The target was an acylphosphatase from Betaproteobacteria, a small enzyme that hydrolyses acyl phosphates. Its sequence: MSEAVRVLITGRVQGVGFRDAALRQACRLGVVGWVRNLVSGQVEAHIQGDNPLVMQMVDWCRQGPPGARVDELVTRPVEIESLSGFSRLPTA

The binder was a 116-residue nanobody, numbered here sequentially along the chain rather than by an antibody scheme. Its starting sequence: EVQLVESGGGLVQAGGSLRLFCAASGFTVSSYHMAWLRQAPGKRREWVALILSDGPTLYADSVKDRFTISRDNAKNTVSLQMNSLKPEDTAIYFCARYEGANIGLWGQGTQVTVSS

Folding the sequences together gives this model.
């Protein structure tokens, strides 16, 4: 059963390779969605797939890549989008 | 032609152990994420254990440190070693194959009954 969560990540999370690392992890797990920087300095992601895969992706995001410092991660359930892969989106 | 067949279920006393097997045909198990799920009477089917195609394993909190998922690529099987069984583990256990982000193939299930 597919579910989707929106993730908002606060900390030193831009300029540390977060989005590229998230792309690699999402491809490894097979989840679909997207990740982007926000002008606020946060990183936002949409993560979609079966529950254990989504949970694993969110757990990875709490750590992030080496060099990141994640101070806060907030999730909220969202509706499923029509997606076929995991991509980086432009800064919003 | 593509199918999963579970075996190894049965009746066991609390505290005991049981090993389930899942035989796959029509595809190679190491090419997919593979999982065990279970459904107890009157409850929703719940995820139990997952082995990623590249090897790492994940477990539901309720079975962590008691259950071990593994696969045998030579026999094209996935197995679930269940130790320290509790009556709460009583369920039909299903083997499943992921299709991308979601399960796309199920076995018929094998009954595990843990008596107190």
């Amino acid at each position: 059963m597919s579910e989707a969560v929106r993730v908002l990540i606060t900390g030193r999370v831009q300029g540390v390779g977060f989005r590229d690392a998230a792309l690699r992890q999402a491809c490894r797990l097979g989840v679909v969605g997207w990740v982007r920087n926000l002008v606020s300095g946060q990183v936002e992601a949409h993560i979609q797939g079966d529950n254990p895969l989504v949970m694993q992706m969110v757990d990875w995001c709490r750590q992030g890549p080496p060099g990141a410092r994640v101070d806060e991660l907030v999730t909220r359930p969202v509706e499923i989008e029509s997606l076929s892969g995991f991509s980086r989106l432009p800064t919003a | 032609e593509v199918q999963l067949v579970e075996s190894g279920g049965g009746l066991v006393q609390a505290g005991g152990s049981l090993r389930l097997f899942c035989a796959a045909s029509g595809f190679t198990v190491s090419s997919y994420h593979m999982a065990w799920l279970r459904q107890a009477p009157g409850k929703r089917r719940e995820w139990v254990a997952l082995i990623l195609s590249d090897g790492p394993t994940l477990y539901a909190d309720s079975v962590k440190d008691r259950f071990t998922i593994s696969r045998d690529n030579a026999k094209n099987t996935v197995s679930l070693q269940m130790n320290s069984l509790k009556p709460e583990d009583t369920a039909i256990y299903f083997c499943a194959r992921y299709e991308g982000a979601n399960i796309g193939l199920w076995g018929q299930g094998t009954q595990v009954t843990v008596s107190s």

The site comprised the target's helical residues around Arg28–Leu29 and Asn51–Gln56, with adjoining loop and strand residues. The nanobody met it through all three complementarity-determining regions (CDRs) and its framework Trp47. All structures and outcomes below were computed, and none has been checked by experiment. Each variant was built on the current lead, initially the starting design, and compared with it.

## Variant 1: Pro56

With arginine in place of the binder's Pro56, the design ranked far worse. This CDR2 proline had grazed the target's Arg28, and the variant had no reliable pose. Bringing two positive charges together may have been unfavorable in this background.

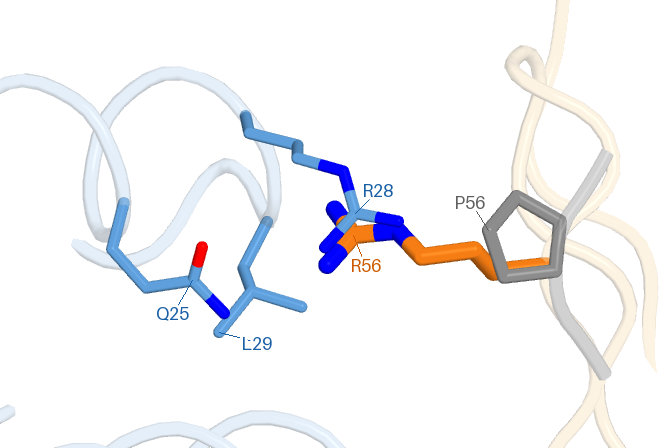
Arginine in place of Pro56, laid onto the earlier pose near target Gln25, Arg28 and Leu29, with the old side chain gray, the new orange and the target blue. Dashes in these pictures mark polar contacts in a single prediction; the text follows the consensus of the predictions, so the two can differ.

## Variant 2: Asp54

Serine in place of CDR2's Asp54 made predicted affinity fall sharply. The aspartate had formed a salt bridge with the target's Arg28. Small, neutral serine probably offered nothing to replace it, and the complex could not be modelled with confidence.

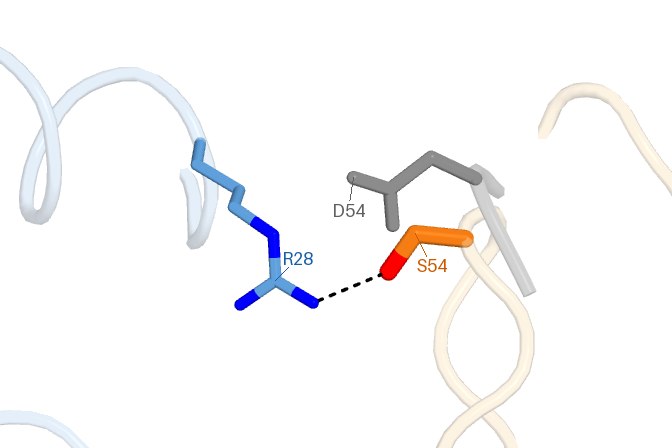
Serine in place of Asp54, beside target Arg28.

## Variant 3: His33 and Asp54

Tyrosine in place of His33, together with glutamate in place of Asp54, was predicted to destabilize the complex greatly. In CDR1, the histidine had hydrogen-bonded to the target's Leu29 backbone and rested against its Leu53. Both replacements were larger, but no dependable pose emerged and their effects could not be separated.

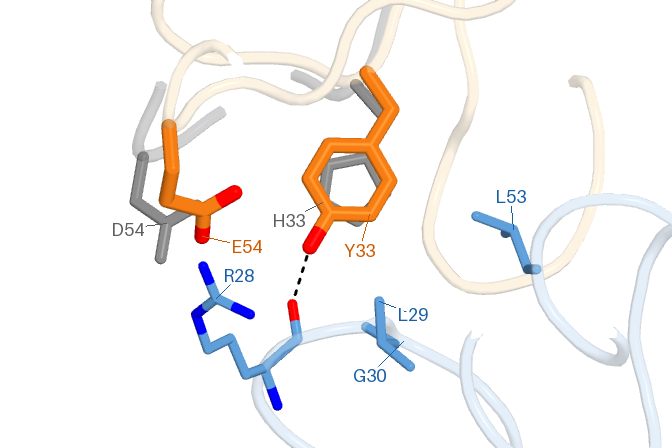
Tyrosine in place of His33 and glutamate in place of Asp54, with target Arg28, Leu29, Gly30 and Leu53.

## Variant 4: Gly100

Lysine in place of CDR3's Gly100 left the ranking about the same. Glycine had brushed the target's Gly30 and Leu53, and lysine added only glancing contact with its Leu29 and Ser84. The change was not kept.

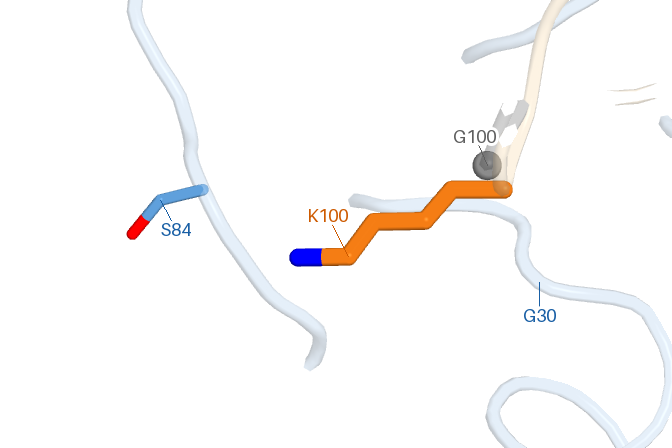
Lysine in place of Gly100, near target Gly30 and Ser84.

## Variant 5: Ala101

Predicted affinity rose with proline in place of Ala101, and this variant became the current lead. The backbone hydrogen bond from this CDR3 position to the target's Asp50 survived, while the binder's Asn102 lost its bond to the target's Ser2 backbone. The contacts did not explain the gain; proline may have stiffened the loop in a useful shape.

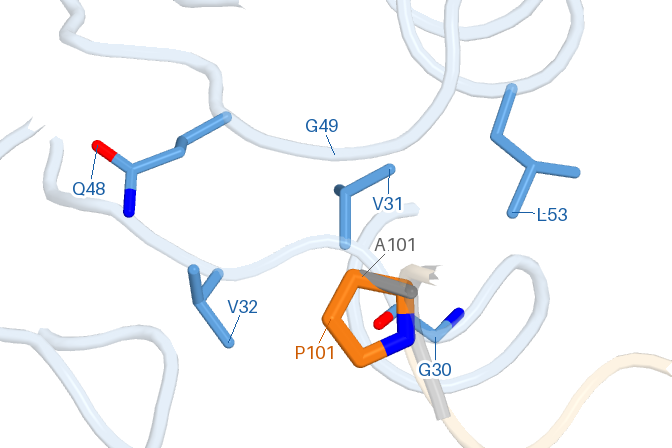
Proline in place of Ala101, among target Gly30, Val31, Val32, Gln48, Gly49 and Leu53.

## Variant 6: Tyr98 and Ile103

The variant with proline in place of Tyr98 and leucine in place of Ile103, both in CDR3, ranked far worse. Its placement on the target was uncertain. Tyrosine had hydrogen-bonded to the target's Asp50 and lain against Asp50 and Leu53, whereas isoleucine had only skimmed Asp50. Losing the tyrosine was the likelier cause, though it was not tested alone.

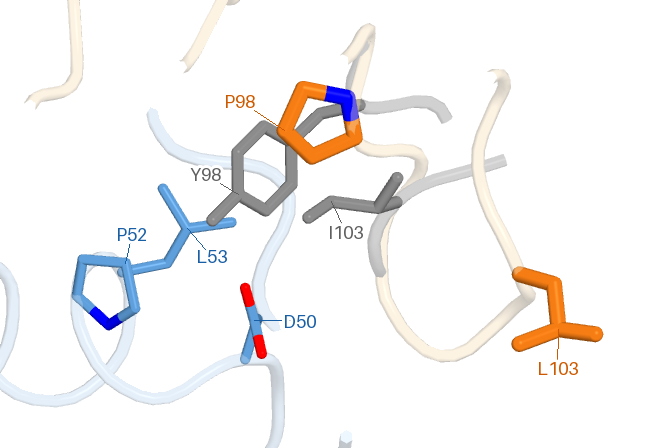
Proline in place of Tyr98 and leucine in place of Ile103, laid onto the earlier pose by target Asp50, Pro52 and Leu53.

## Variant 7: Asp54 and Asn102

Tryptophan in place of Asp54, with serine in place of Asn102, was predicted to stabilize the complex, and both were carried forward. The salt bridge gave way to packing against the target's Arg28 and Leu29, which suits a broad aromatic ring. Serine gave up asparagine's hydrogen bond to the target's Ser2. The binder's Leu52 also gained contact with target Gln56, and its Pro101 with target Gly30. This comparison could not apportion the credit.

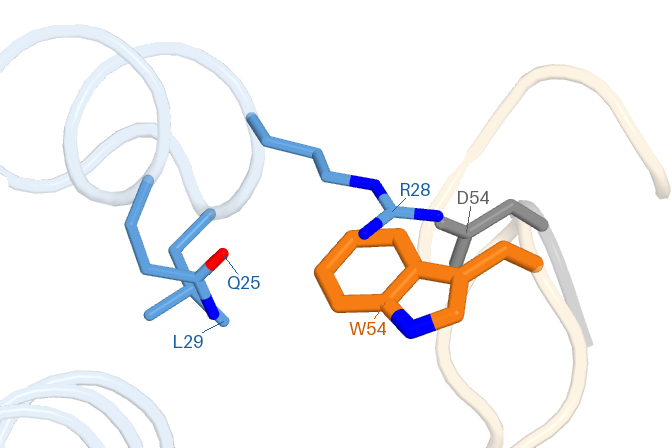
Tryptophan in place of Asp54, with target Gln25, Arg28 and Leu29.

## Variant 8: Pro56

On the current lead, arginine in place of Pro56 left predicted affinity essentially unchanged and was not adopted. Proline now had no stable target contact. Arginine packed against and hydrogen-bonded to the target's Gln56, perhaps offsetting the binder's Leu52 losing that residue. The contrast with variant 1 showed how much a change can depend on its background.

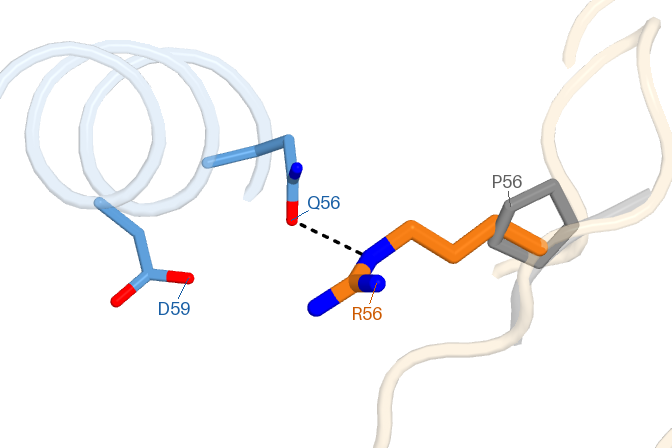
Arginine in place of Pro56, near target Gln56 and Asp59.

## Variant 9: Trp54

Asparagine in place of Trp54 ranked far worse. It made no lasting contact where the ring had covered the target's Arg28 and Leu29. The binder's His33, Leu52 and Pro101 also lost packing, suggesting that tryptophan helped seat the wider interface.

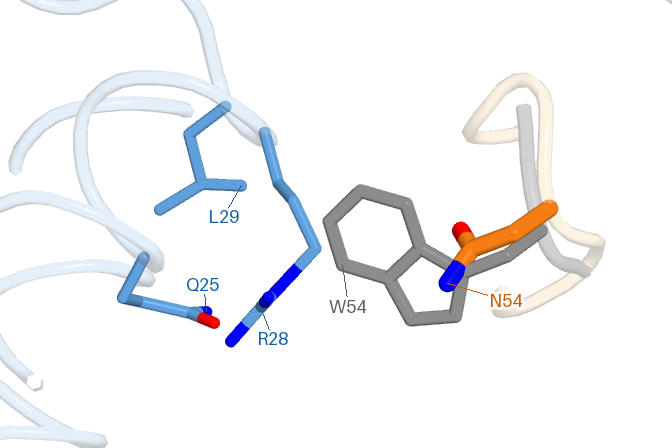
Asparagine in place of Trp54, with target Gln25, Arg28 and Leu29.

## Variant 10: Trp54

Predicted affinity fell steeply with threonine in place of Trp54. Threonine held neither Arg28 nor Leu29 of the target, and the binder's Leu52 lost target Gln56. Its short, branched side chain probably lacked the reach.

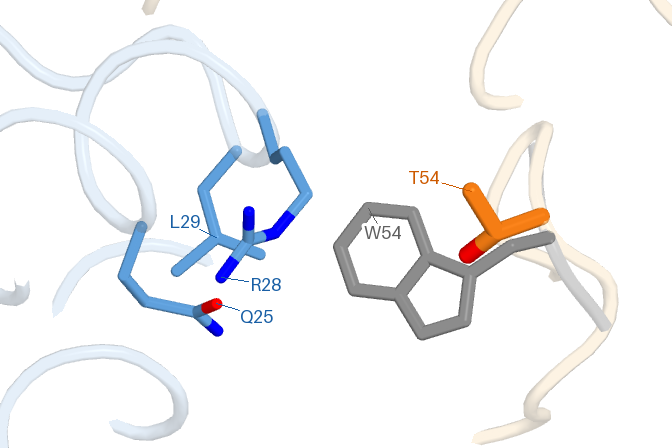
Threonine in place of Trp54, with target Gln25, Arg28 and Leu29.

## Variant 11: His33

Serine in place of His33 was predicted to destabilize the complex. In the current lead, histidine hydrogen-bonded to the backbone of the target's Arg28 and Leu29 and leaned on Leu29. Serine can also form hydrogen bonds, but it kept no consistent contact, presumably being too short.

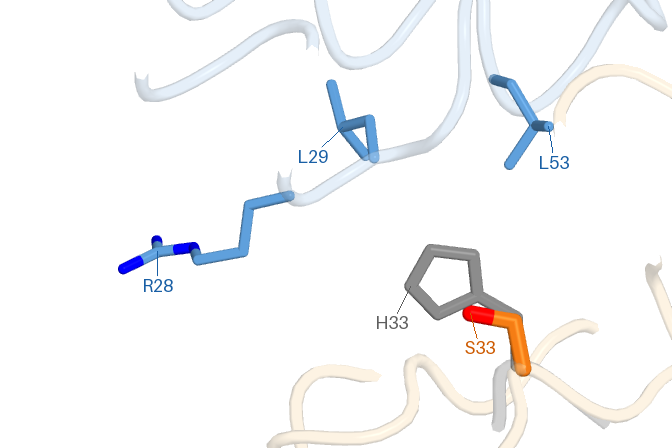
Serine in place of His33, near target Arg28, Leu29 and Leu53.

## Variant 12: Trp54

With glutamate in place of Trp54, the design ranked far worse. Glutamate lay against the target's Arg28 but formed no salt bridge and lost contact with its Leu29. An opposite charge alone apparently could not replace the ring's broad surface.

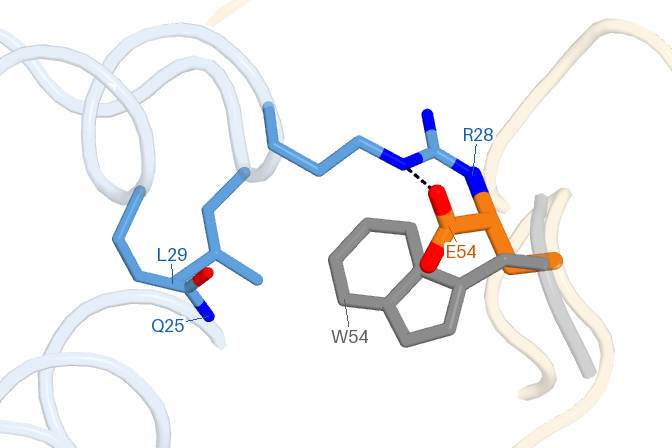
Glutamate in place of Trp54, with target Gln25, Arg28 and Leu29.

## Variant 13: Leu58 and Gly100

Alanine in place of Leu58 and aspartate in place of Gly100 together caused a large fall in predicted affinity. In CDR2, alanine only grazed the target's Gln56, where leucine had packed. Aspartate pressed against target Gly30, which the binder's Pro101 lost. New contacts from binder His33 and Leu50 to target Leu53 did not compensate. Either reduced packing or an awkwardly placed charge could have been responsible.

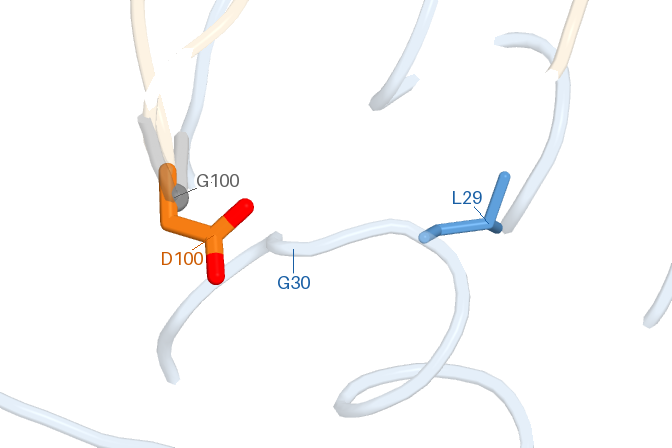
Aspartate in place of Gly100, beside target Leu29 and Gly30.

## Variant 14: Leu58 and Ser102

Tyrosine in place of both Leu58 and Ser102 ranked about level with the current lead, and neither was retained. The binder's Tyr58 added a hydrogen bond to the target's Gln56, and its Tyr102 lay against target Ser2, Gly49 and Asp50, where serine had made only faint contact. A more extensive interface did not guarantee a better ranking.

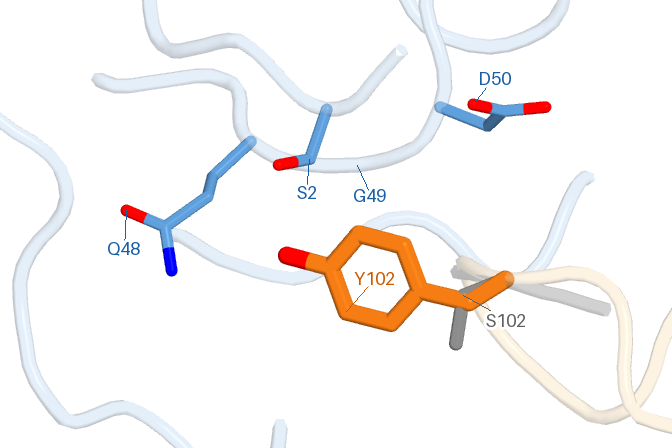
Tyrosine in place of Ser102, with target Ser2, Gln48, Gly49 and Asp50.

## Variant 15: Leu52 and Pro101

Tyrosine in place of Leu52, combined with isoleucine in place of Pro101, was predicted to destabilize the complex severely. No trustworthy pose was found. The CDR2 leucine had contacted the target's Leu29 and Gln56, and the proline its Gly30 and Asp50. Added bulk at either position, or a looser CDR3, might have been the cause.

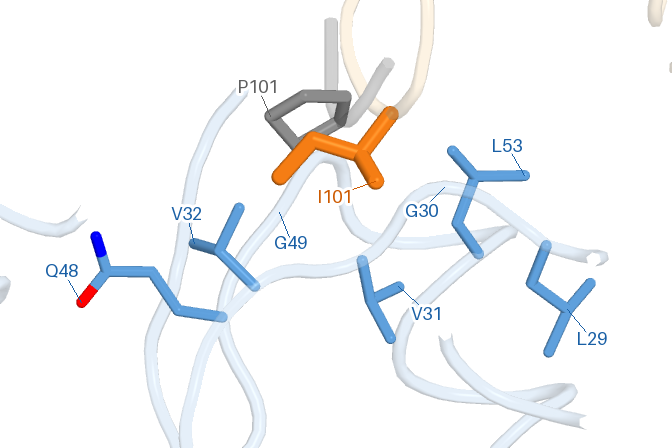
Isoleucine in place of Pro101, laid onto the earlier pose among target Leu29 to Val32, Gln48, Gly49 and Leu53.

## Variant 16: Leu58

Valine in place of Leu58 ranked better, making this variant the current lead. Like leucine, valine packed against the target's Gln56, while the binder's Leu52 lost that contact. The contacts left the gain unexplained, although valine generally suits strand-like backbones.

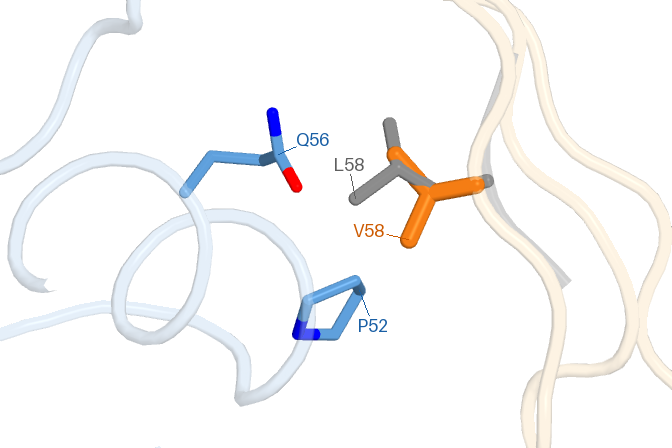
Valine in place of Leu58, near target Pro52 and Gln56.

## Variant 17: Ile103

Predicted affinity held steady with valine in place of Ile103, so isoleucine stayed. Both side chains merely brushed the target's Asp50, consistent with a position at the interface's edge.

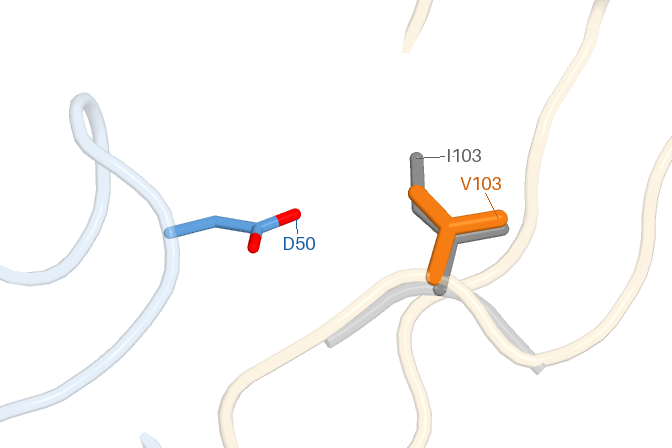
Valine in place of Ile103, beside target Asp50.

## Variant 18: Leu50 and Ile103

The pairing of isoleucine in place of Leu50 and lysine in place of Ile103 ranked far worse. Packing at this CDR2 position moved from the target's Pro52 to its Leu53, and lysine found no steady partner. The binder's Tyr98 gained contact with target Gly30, but its Pro101 lost the backbone bond to target Asp50. This suggested a shifted fit, attributable to either change.

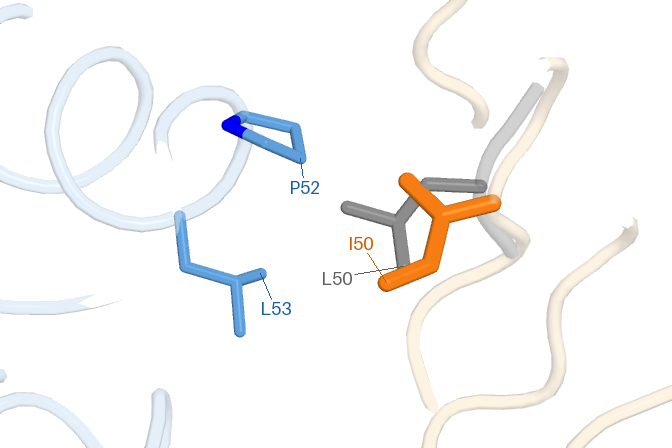
Isoleucine in place of Leu50, with target Pro52 and Leu53.

## Variant 19: Leu50 and Tyr98

With lysine in place of Leu50 and serine in place of Tyr98, predicted affinity fell dramatically. The pose was too uncertain to interpret. Putting a charge beside the target's nonpolar Pro52 and removing the ring from its Asp50 and Leu53 could each have been costly.

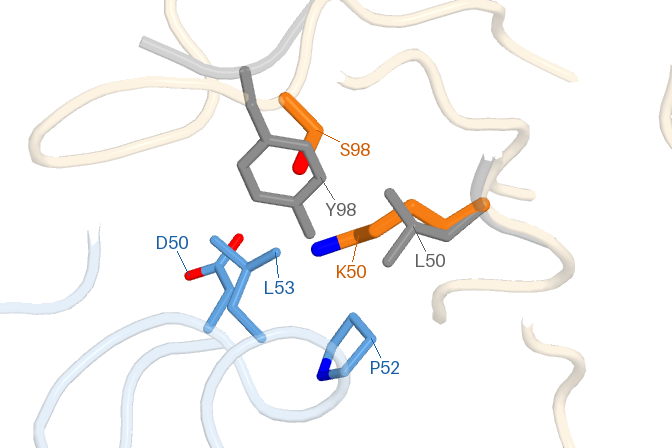
Serine in place of Tyr98 and lysine in place of Leu50, laid onto the earlier pose by target Asp50, Pro52 and Leu53.

## What this target wants

Variant 16 was the overall best, carrying Trp54, Val58, Pro101 and Ser102. It ranked far better than the start and had a confidently predicted interface. Its sequence: EVQLVESGGGLVQAGGSLRLFCAASGFTVSSYHMAWLRQAPGKRREWVALILSWGPTVYADSVKDRFTISRDNAKNTVSLQMNSLKPEDTAIYFCARYEGPSIGLWGQGTQVTVSS

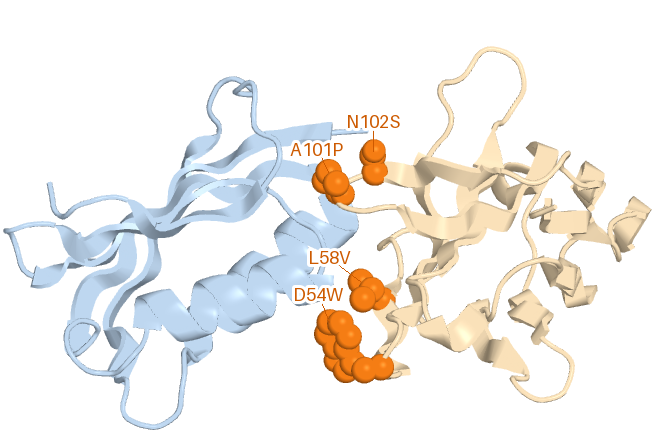
The final complex, with the target pale blue, the binder pale orange and side chains differing from the start as orange spheres.

The predictions favored a broad aromatic side chain at binder position 54, covering the target's Arg28 and Leu29, and histidine at 33, reaching their backbone. They also favored proline at binder position 101, bonded through the backbone to target Asp50, and compact, nonpolar valine at 58, against target Gln56.

Other binder residues appeared worth preserving, though none was changed alone: Tyr98 on target Asp50 and Leu53, Leu50 on target Pro52, and Leu52 on target Leu29. The framework's Trp47, never varied, hydrogen-bonded to target Asn51 and packed against Pro52 and Met55.

The predictions argued against small neutral residues or glutamate at binder position 54, serine at 33, and combinations that disturbed positions 50, 52 or 98. Extra contacts from binder positions 56, 100 and 102 brought no evident predicted benefit.